# Shaping a nanobody against a Sphingobacteriaceae carrier domain-containing protein

The surface covered by this nanobody consisted of a largely hydrophobic helical face, edged with polar residues, and a neighbouring loop with exposed backbone. It belonged to a carrier domain-containing protein from Sphingobacteriaceae.

Target sequence: MTIKEALTTKAENLSLSSAKVELALYEANFDGATEYNAELQGMQLDLVYVTLLLESISVSEVREDDVSIKFTSDLKGIVSAIMRKWGLVDPFAPARPTVKQKQIW

Starting nanobody: EVQLVESGGGLVQAGESLRLSCAASGSDGYIPYMGWYRQPPGKQREGVAAIILGRLKVYAESVKGRFAISKANAKNTVYLQMNSLRPEDTAVYYCKVIEGDRDYWGQGTQVTVSS

Folding the sequences together gives this model.
């Protein structure tokens, strides 16, 4: 599949136009017409998706209704998962992770 | 092959500022990720701030509003402006760059904030 097809599929939850997908790839110096290689290009494509997710989060937070709050929370979860996958700085990680001590005795 | 040179660490008092820099050399290619991490004493390394795809800035919650990441576009150099420093910001700060499928780390620079 092409890089454009891969991003379109990956970002289907954002309901983006073809022009928006093409612009996002262009700004990331990605040729959308070439064949996608997940082993070599997986992180860069995921980062393009993160830019689209963050943009969508910014737009949705202006509305501040219950549907927008749930949608925004879901998108932040996707961003966090991608950033952890690649060992990158996660803007939505808890300020300090806590290892809970289990009550066993 | 990318080589990273970090600078700007030191000893400061709480409330003061420091500016870290990380110069990436040995690459004419596109660098999709440049970021700062830190390792506090006795703790695991944690993310601080990063620039994604040369323009999008992300921050750990603990440093938002106090730290600012920036990049000199004509030089593959990333900066971390650290304002309103606190003793809990004490750590070794590391620069990380990703080019292609390879991670590159700096040697680290010590930042110590005394009360």
């Amino acid at each position: 599949m092409t890089i454009k097809e891969a991003l379109t599929t990956k970002a289907e939850n954002l309901s983006l136009s073809s022009a928006k997908v093409e612009l996002a790839l262009y700004e990331a110096n990605f040729d959308g017409a070439t064949e996608y290689n997940a082993e070599l290009q997986g992180m860069q494509l995921d980062l393009v998706y993160v830019t689209l997710l963050l943009e969508s989060i910014s737009v949705s937070e202006v509305r501040e209704d219950d549907v927008s709050i749930k949608f925004t929370s879901d998108l932040k979860g996707i961003v966090s998962a991608i950033m952890r996958k690649w060992g990158l700085v996660d803007p939505f990680a808890p300020a300090r992770p806590t290892v809970k001590q289990k009550q066993i005795w | 092959e990318v080589q990273l040179v970090e600078s700007g660490g030191g000893l400061v008092q709480a409330g003061e500022s420091l500016r870290l820099s990380c110069a990436a050399s040995g690459s004419d290619g596109y660098i999709p990720y440049m970021g700062w991490y830190r390792q506090p004493p006795g703790k695991q390394r944690e993310g601080v701030a990063a620039i994604i795809l040369g323009r999008l800035k992300v921050y750990a919650e603990s440093v938002k509003g106090r730290f600012a990441i920036s990049k000199a576009n004509a030089k593959n150099t990333v900066y971390l402006q650290m304002n309103s420093l606190r003793p809990e910001d004490t750590a070794v700060y590391y620069c990380k760059v990703i080019e292609g499928d390879r991670d590159y780390w700096g040697q680290g620079t010590q930042v110590t904030v005394s009360s």

All structures and binding outcomes here were computed rather than measured. Residues are numbered sequentially along each chain, not by an antibody scheme.

The binder's CDR loops lay against the target helix around Met43, Leu47 and Thr51, while binder Tyr33, Tyr37 and Lys96 hydrogen-bonded to the target loop's backbone at Gly87 and Val89. Each mutant was made by editing the best nanobody so far, called the reference, and was compared with it.

## 1. Leu53Gly and Tyr59Gln

In CDR2, Leu53 rested on target Ala28, Leu47 and Val48, while Tyr59 grazed Val89 and Pro91. The predicted effect on binding was essentially null, and the reference stayed.

Gly53 only brushed target Thr51, and binder Ile52 and Arg55 lost contacts. New packing by binder Tyr30 and Pro32 may have compensated.

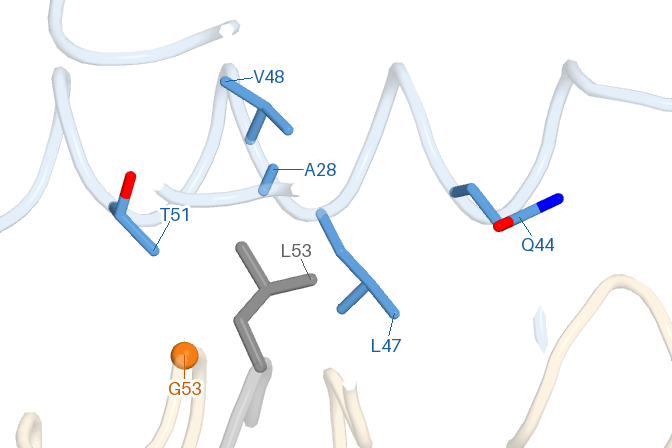
Leu53Gly beside target Ala28, Leu47, Val48 and Thr51, with the old side chain gray, the new one orange and target residues blue. Throughout, dashed lines are the polar contacts of just the one model drawn; the discussion ignores those that don't recur across predictions.

## 2. Tyr30Arg, Val58Pro and Ile98Tyr

Tyr30 in CDR1 touched target Gln44, Val58 in CDR2 met Val89 and Pro91, and Ile98 in CDR3 met Met43. The modelled complex appeared far less stable than the reference.

No reliable binding arrangement emerged. Proline may have distorted the binder's backbone, but its effect was not isolated.

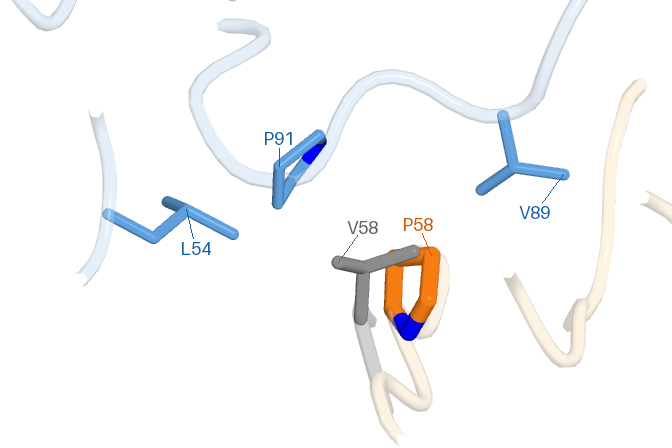
Val58Pro beside target Leu54, Val89 and Pro91.

## 3. Tyr33Phe

Tyr33 in CDR1 lay against target Leu88 and hydrogen-bonded to the Val89 backbone. After this edit, the binder showed a large predicted loss in affinity.

It could no longer be placed with confidence. Only a hydroxyl had been removed, suggesting that this hydrogen bond anchored the interface.

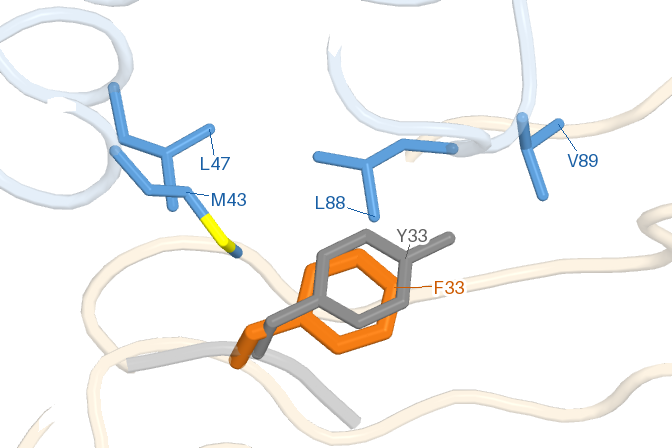
Tyr33Phe among target Met43, Leu47, Leu88 and Val89.

## 4. Tyr30Met, Ala50Tyr and Tyr59Trp

Tyr30 met target Gln44, Ala50 in CDR2 sat against Val89, and Tyr59 skimmed the same loop. This mutant was expected to bind much less tightly.

Its placement was uncertain. Tyrosine may have been too large for the space that alanine filled.

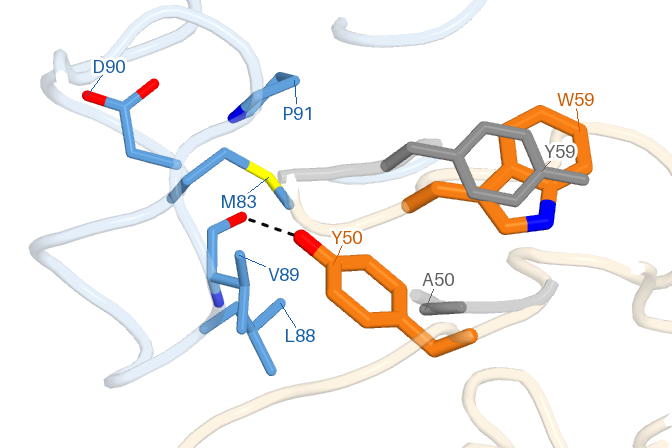
Ala50Tyr and Tyr59Trp near target Leu88, Val89 and Pro91.

## 5. Tyr33Trp and Val58Ile

Both original residues held the target loop, Tyr33 at Leu88 and Val89, and Val58 at Val89 and Pro91. The edits pushed predicted binding sharply downward.

No convincing complex formed, plausibly because tryptophan could not reproduce the geometry of tyrosine's hydrogen bond.

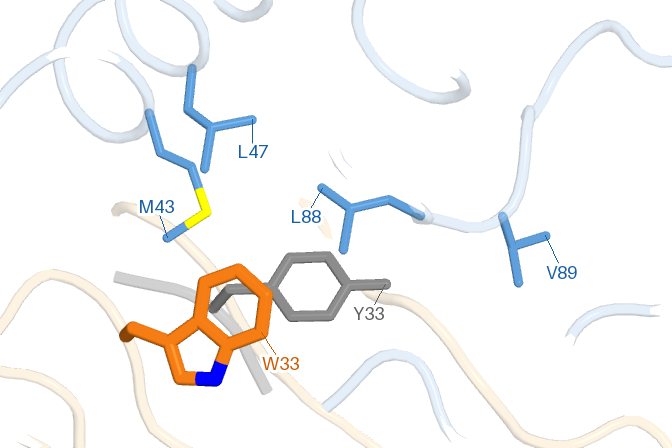
Tyr33Trp among target Met43, Leu47, Leu88 and Val89.

## 6. Tyr33Leu and Val58Ser

The same two partners of target Val89 were exchanged for smaller residues. The computed effect on binding was strongly unfavorable.

The binding mode was unresolved. Leucine lacked the hydroxyl and serine offered little nonpolar surface, so either could have contributed.

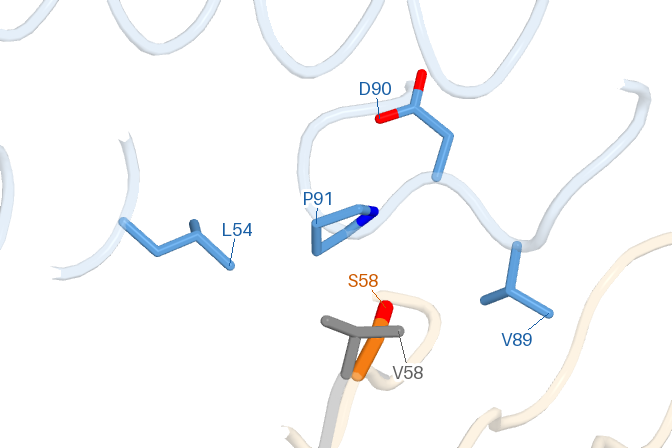
Val58Ser, laid onto the earlier design's pose, near target Leu54, Val89 and Pro91.

## 7. Tyr33Gly, Leu53Tyr and Leu56Phe

Tyr33 held the target loop, Leu53 covered Ala28, Leu47 and Val48, and Leu56 in CDR2 covered Thr51 and Leu54. The predicted complex appeared much less stable.

No dependable contacts could be assigned. Losing Tyr33 probably sufficed, leaving the aromatic edits hard to judge.

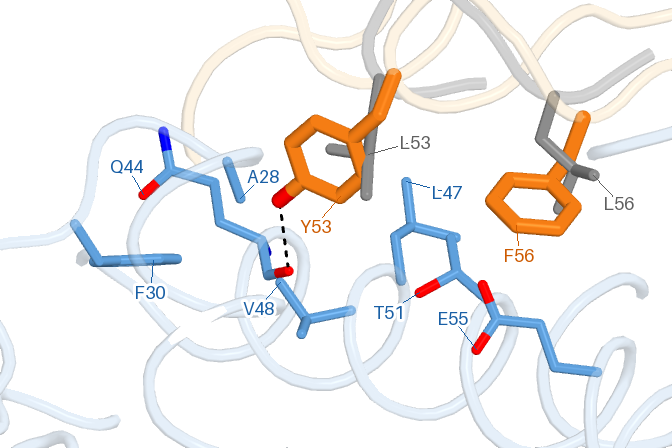
Leu53Tyr and Leu56Phe near target Ala28, Leu47, Thr51 and Glu55.

## 8. Tyr30Ser and Leu56Ile

Tyr30 lay on target Gln44, and Leu56 on Thr51 and Leu54. Predicted affinity was about level with the reference, which was retained.

Ser30 grazed target Asn29, and Ile56 kept only Thr51. The contacts given up apparently mattered little.

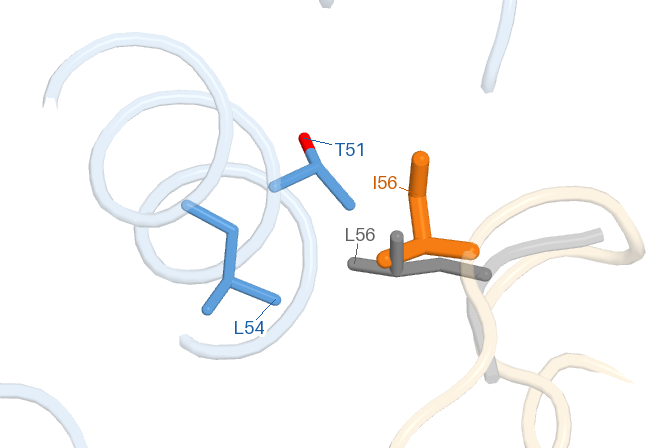
Leu56Ile beside target Thr51 and Leu54.

## 9. Tyr30Arg, Arg55Thr and Val58Pro

Arg55 in CDR2 formed a salt bridge with target Glu27, while Tyr30 met Gln44 and Val58 met the loop. This binder was predicted to bind far less tightly.

It found no trustworthy orientation. Mutant 2 shared Tyr30Arg and Val58Pro, casting suspicion on one or both.

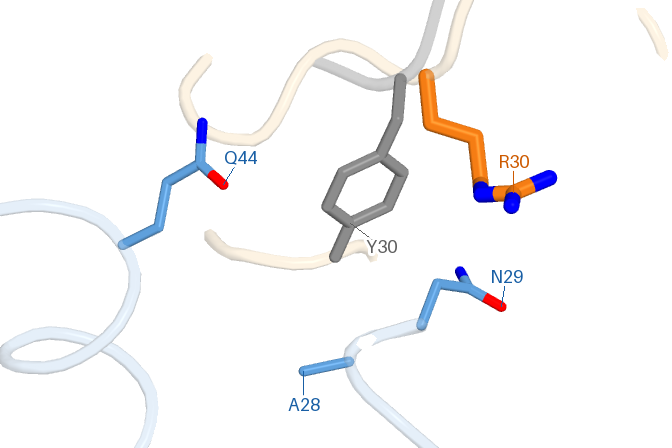
Tyr30Arg near target Ala28, Asn29 and Gln44.

## 10. Tyr30Val, Tyr33Trp and Ile52Tyr

Ile52 in CDR2 contacted target Leu47, Tyr30 touched Gln44, and Tyr33 bonded to Val89. Together, the edits drove computed binding steeply down.

The complex was again poorly defined, consistent with the other replacements of Tyr33.

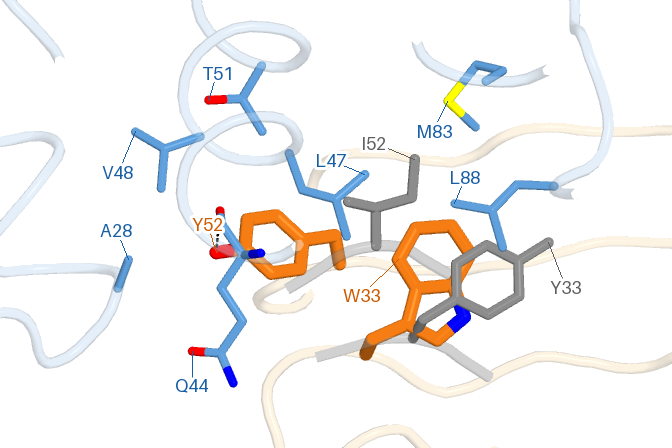
Ile52Tyr and Tyr33Trp near target Leu47, Thr51 and Leu88.

## 11. Pro32Tyr and Asp101Tyr

Pro32 in CDR1 sat on target Met43, while Asp101 in CDR3 scarcely reached Leu40. The predicted effect was favorable, and this mutant became the reference.

Tyr32 lay across target Gln44 and Leu47, Tyr101 covered Leu40, and binder Tyr30 gained Asn29. The added rings probably buried more of the helix, although their contributions could not be separated.

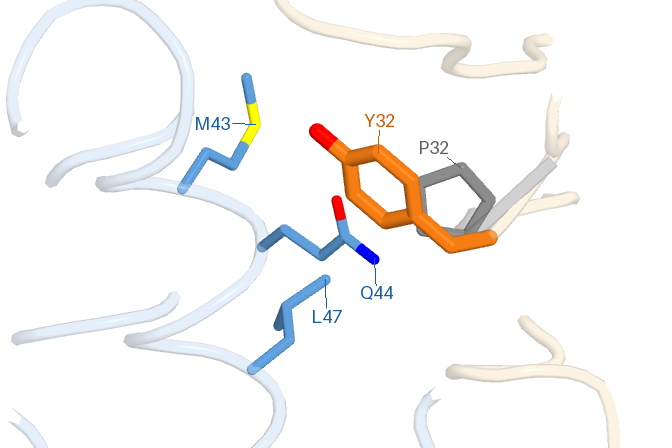
Pro32Tyr beside target Met43, Gln44 and Leu47.

## 12. Tyr32Trp, Tyr59Ile and Tyr101Asp

Tyr32 covered target Gln44 and Leu47, Tyr59 skimmed the loop, and Tyr101 covered Leu40. With these edits, the modelled complex appeared far less stable.

Trp32 added target Met43, Ile59 brushed Pro91, and Asp101 nearly lost Leu40. Uncovering that leucine was one plausible cost.

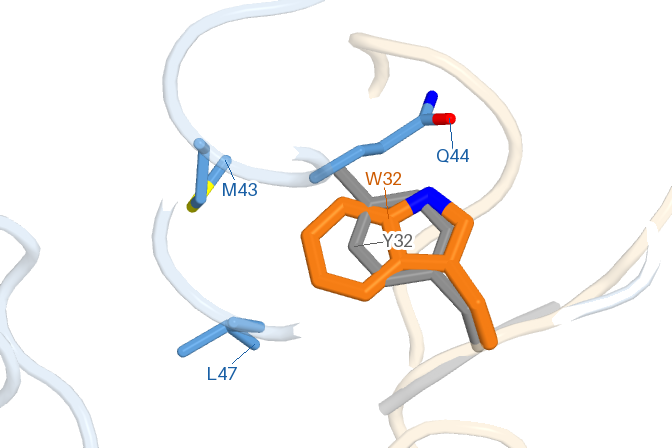
Tyr32Trp beside target Met43, Gln44 and Leu47.

## 13. Leu53Phe

Leu53 still contacted target Ala28, Leu47 and Val48. The binder showed a predicted gain in affinity, and the edit was carried forward.

Phe53 kept those partners and added target Gln44 and Thr51. Since glycine had been tolerated in mutant 1, leucine may have underused a patch that the broader ring filled.

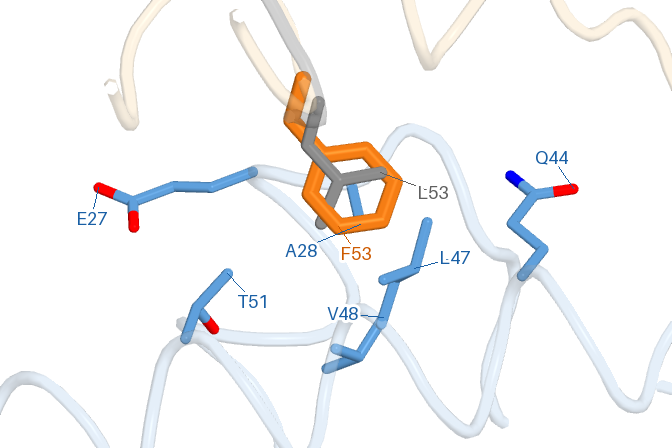
Leu53Phe among target Ala28, Gln44, Leu47, Val48 and Thr51.

## 14. Tyr30Met and Ala50Phe

Tyr30 now touched target Asn29, and Ala50 abutted Val89. The mutant was expected to bind much less tightly.

Met30 added target Ala28 and Phe50 still met Val89, but binder Tyr33 and Lys96 lost their hydrogen bonds to the loop. Bulk at position 50 probably displaced it, although both this mutant and mutant 4 also carried Tyr30Met.

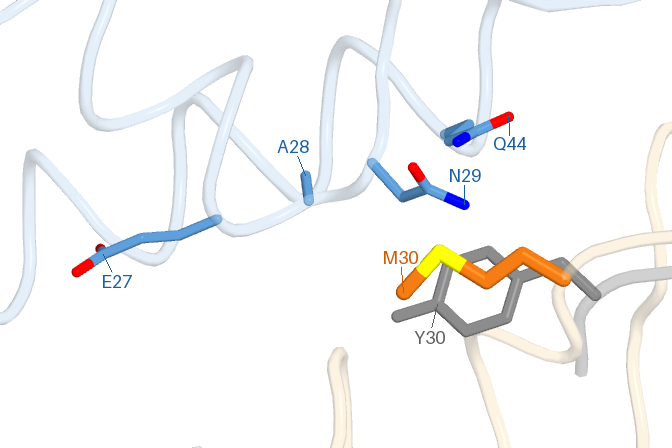
Tyr30Met near target Ala28, Asn29 and Gln44.

## 15. Phe53Leu, Val58Thr and Tyr101Asp

Phe53 spanned the helical patch, Val58 touched target Val89 and Pro91, and Tyr101 covered Leu40. These edits sent predicted binding far downward.

Leu53 lost target Gln44 and Leu47, Thr58 lost Val89, and Asp101 set a charge against Leu40. Binder Lys43 also approached the like-charged target Arg96. Poorer hydrophobic coverage was a likely cause.

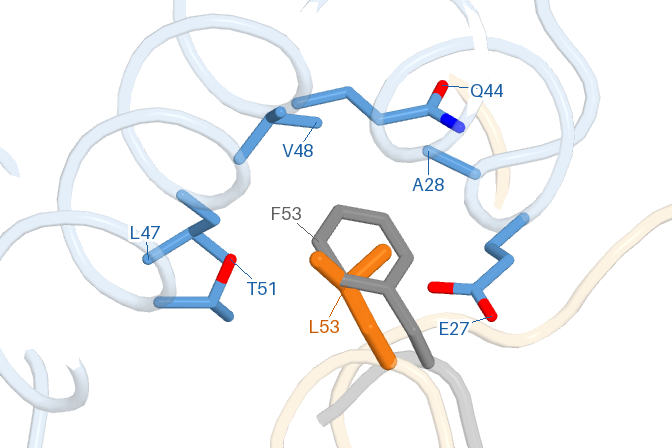
Phe53Leu among target Ala28, Gln44, Leu47, Val48 and Thr51.

## 16. Tyr33Phe, Phe53Ile and Tyr59Val

Tyr33 touched target Leu47 and Leu88 and bonded to Val89, Phe53 filled the helical patch, and Tyr59 grazed the loop. The computed effect was strongly unfavorable.

No secure placement remained, suggesting that even the improved interface depended on the Tyr33 hydroxyl.

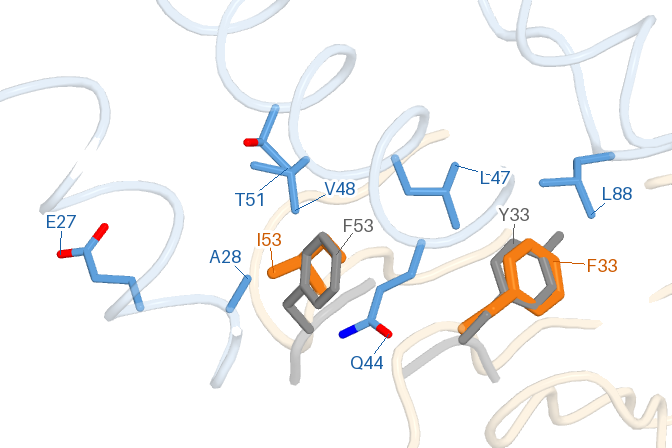
Phe53Ile and Tyr33Phe near target Ala28, Leu47, Val48 and Leu88.

## 17. Leu56Gly, Val58Thr and Tyr101His

Leu56 met target Thr51 and Leu54, Val58 met Val89 and Pro91, and Tyr101 met Leu40. The predicted complex appeared far less stable.

His101 kept target Leu40 and bonded to its backbone, but Gly56 made little contact and Thr58 lost Val89. Binder Tyr37 and Lys96 lost their bonds to target Gly87, suggesting that thinner packing had loosened the loop.

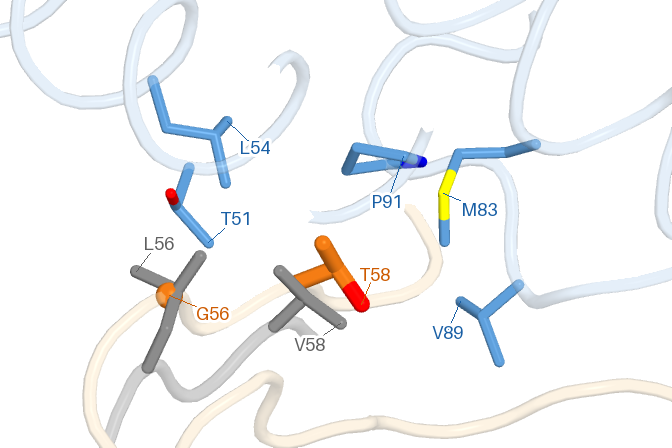
Val58Thr and Leu56Gly near target Thr51, Leu54, Val89 and Pro91.

## 18. Tyr30Phe, Leu56Met and Ile98Leu

Tyr30 touched target Asn29, Leu56 touched Thr51 and Leu54, and Ile98 touched Met43. Predicted affinity rose, and this mutant became the reference.

Each position kept its partners and reached further: Phe30 to target Ala28, Met56 to Glu55, and Leu98 to Leu88. These conservative edits probably refined the fit, though none was tested alone.

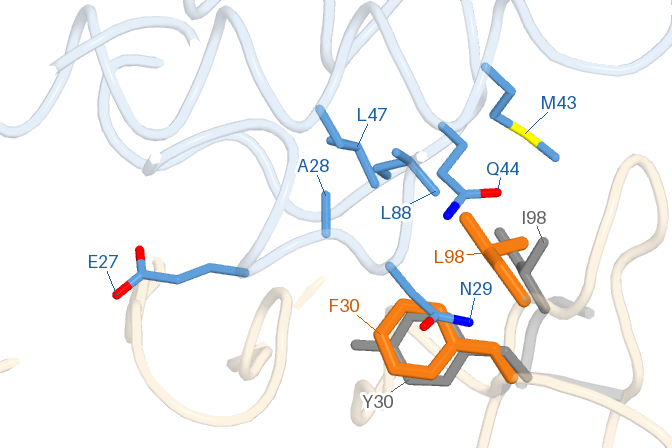
Tyr30Phe and Ile98Leu near target Ala28, Asn29, Met43 and Leu88.

## What the target wanted from a binder

Mutant 18 was the best design, with predicted binding far better than at the start. It carried Tyr30Phe, Pro32Tyr, Leu53Phe, Leu56Met, Ile98Leu and Asp101Tyr.

Final nanobody: EVQLVESGGGLVQAGESLRLSCAASGSDGFIYYMGWYRQPPGKQREGVAAIIFGRMKVYAESVKGRFAISKANAKNTVYLQMNSLRPEDTAVYYCKVLEGYRDYWGQGTQVTVSS

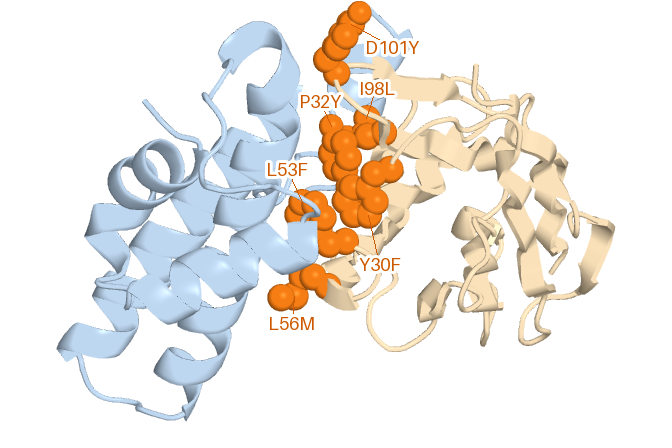
The final complex, with the target pale blue, the binder pale orange and side chains that differ from the start as orange spheres.

At the target loop, the predictions favored hydrogen bonds to the backbone from binder Tyr33, Tyr37 and Lys96, supported by a small Ala50 and a nonpolar Val58. On the helical face, they favored phenylalanine at binder position 53 and, jointly, tyrosines at 32 and 101. Hydrophobic Phe30, Ile52, Met56 and Leu98 completed the binder's packing, while Arg55 paired with target Glu27 and Glu55.

The clearest edit to avoid was replacing Tyr33, even with phenylalanine. Enlarging Ala50, replacing Val58 and returning position 101 to aspartate also accompanied large predicted losses, though always alongside other edits.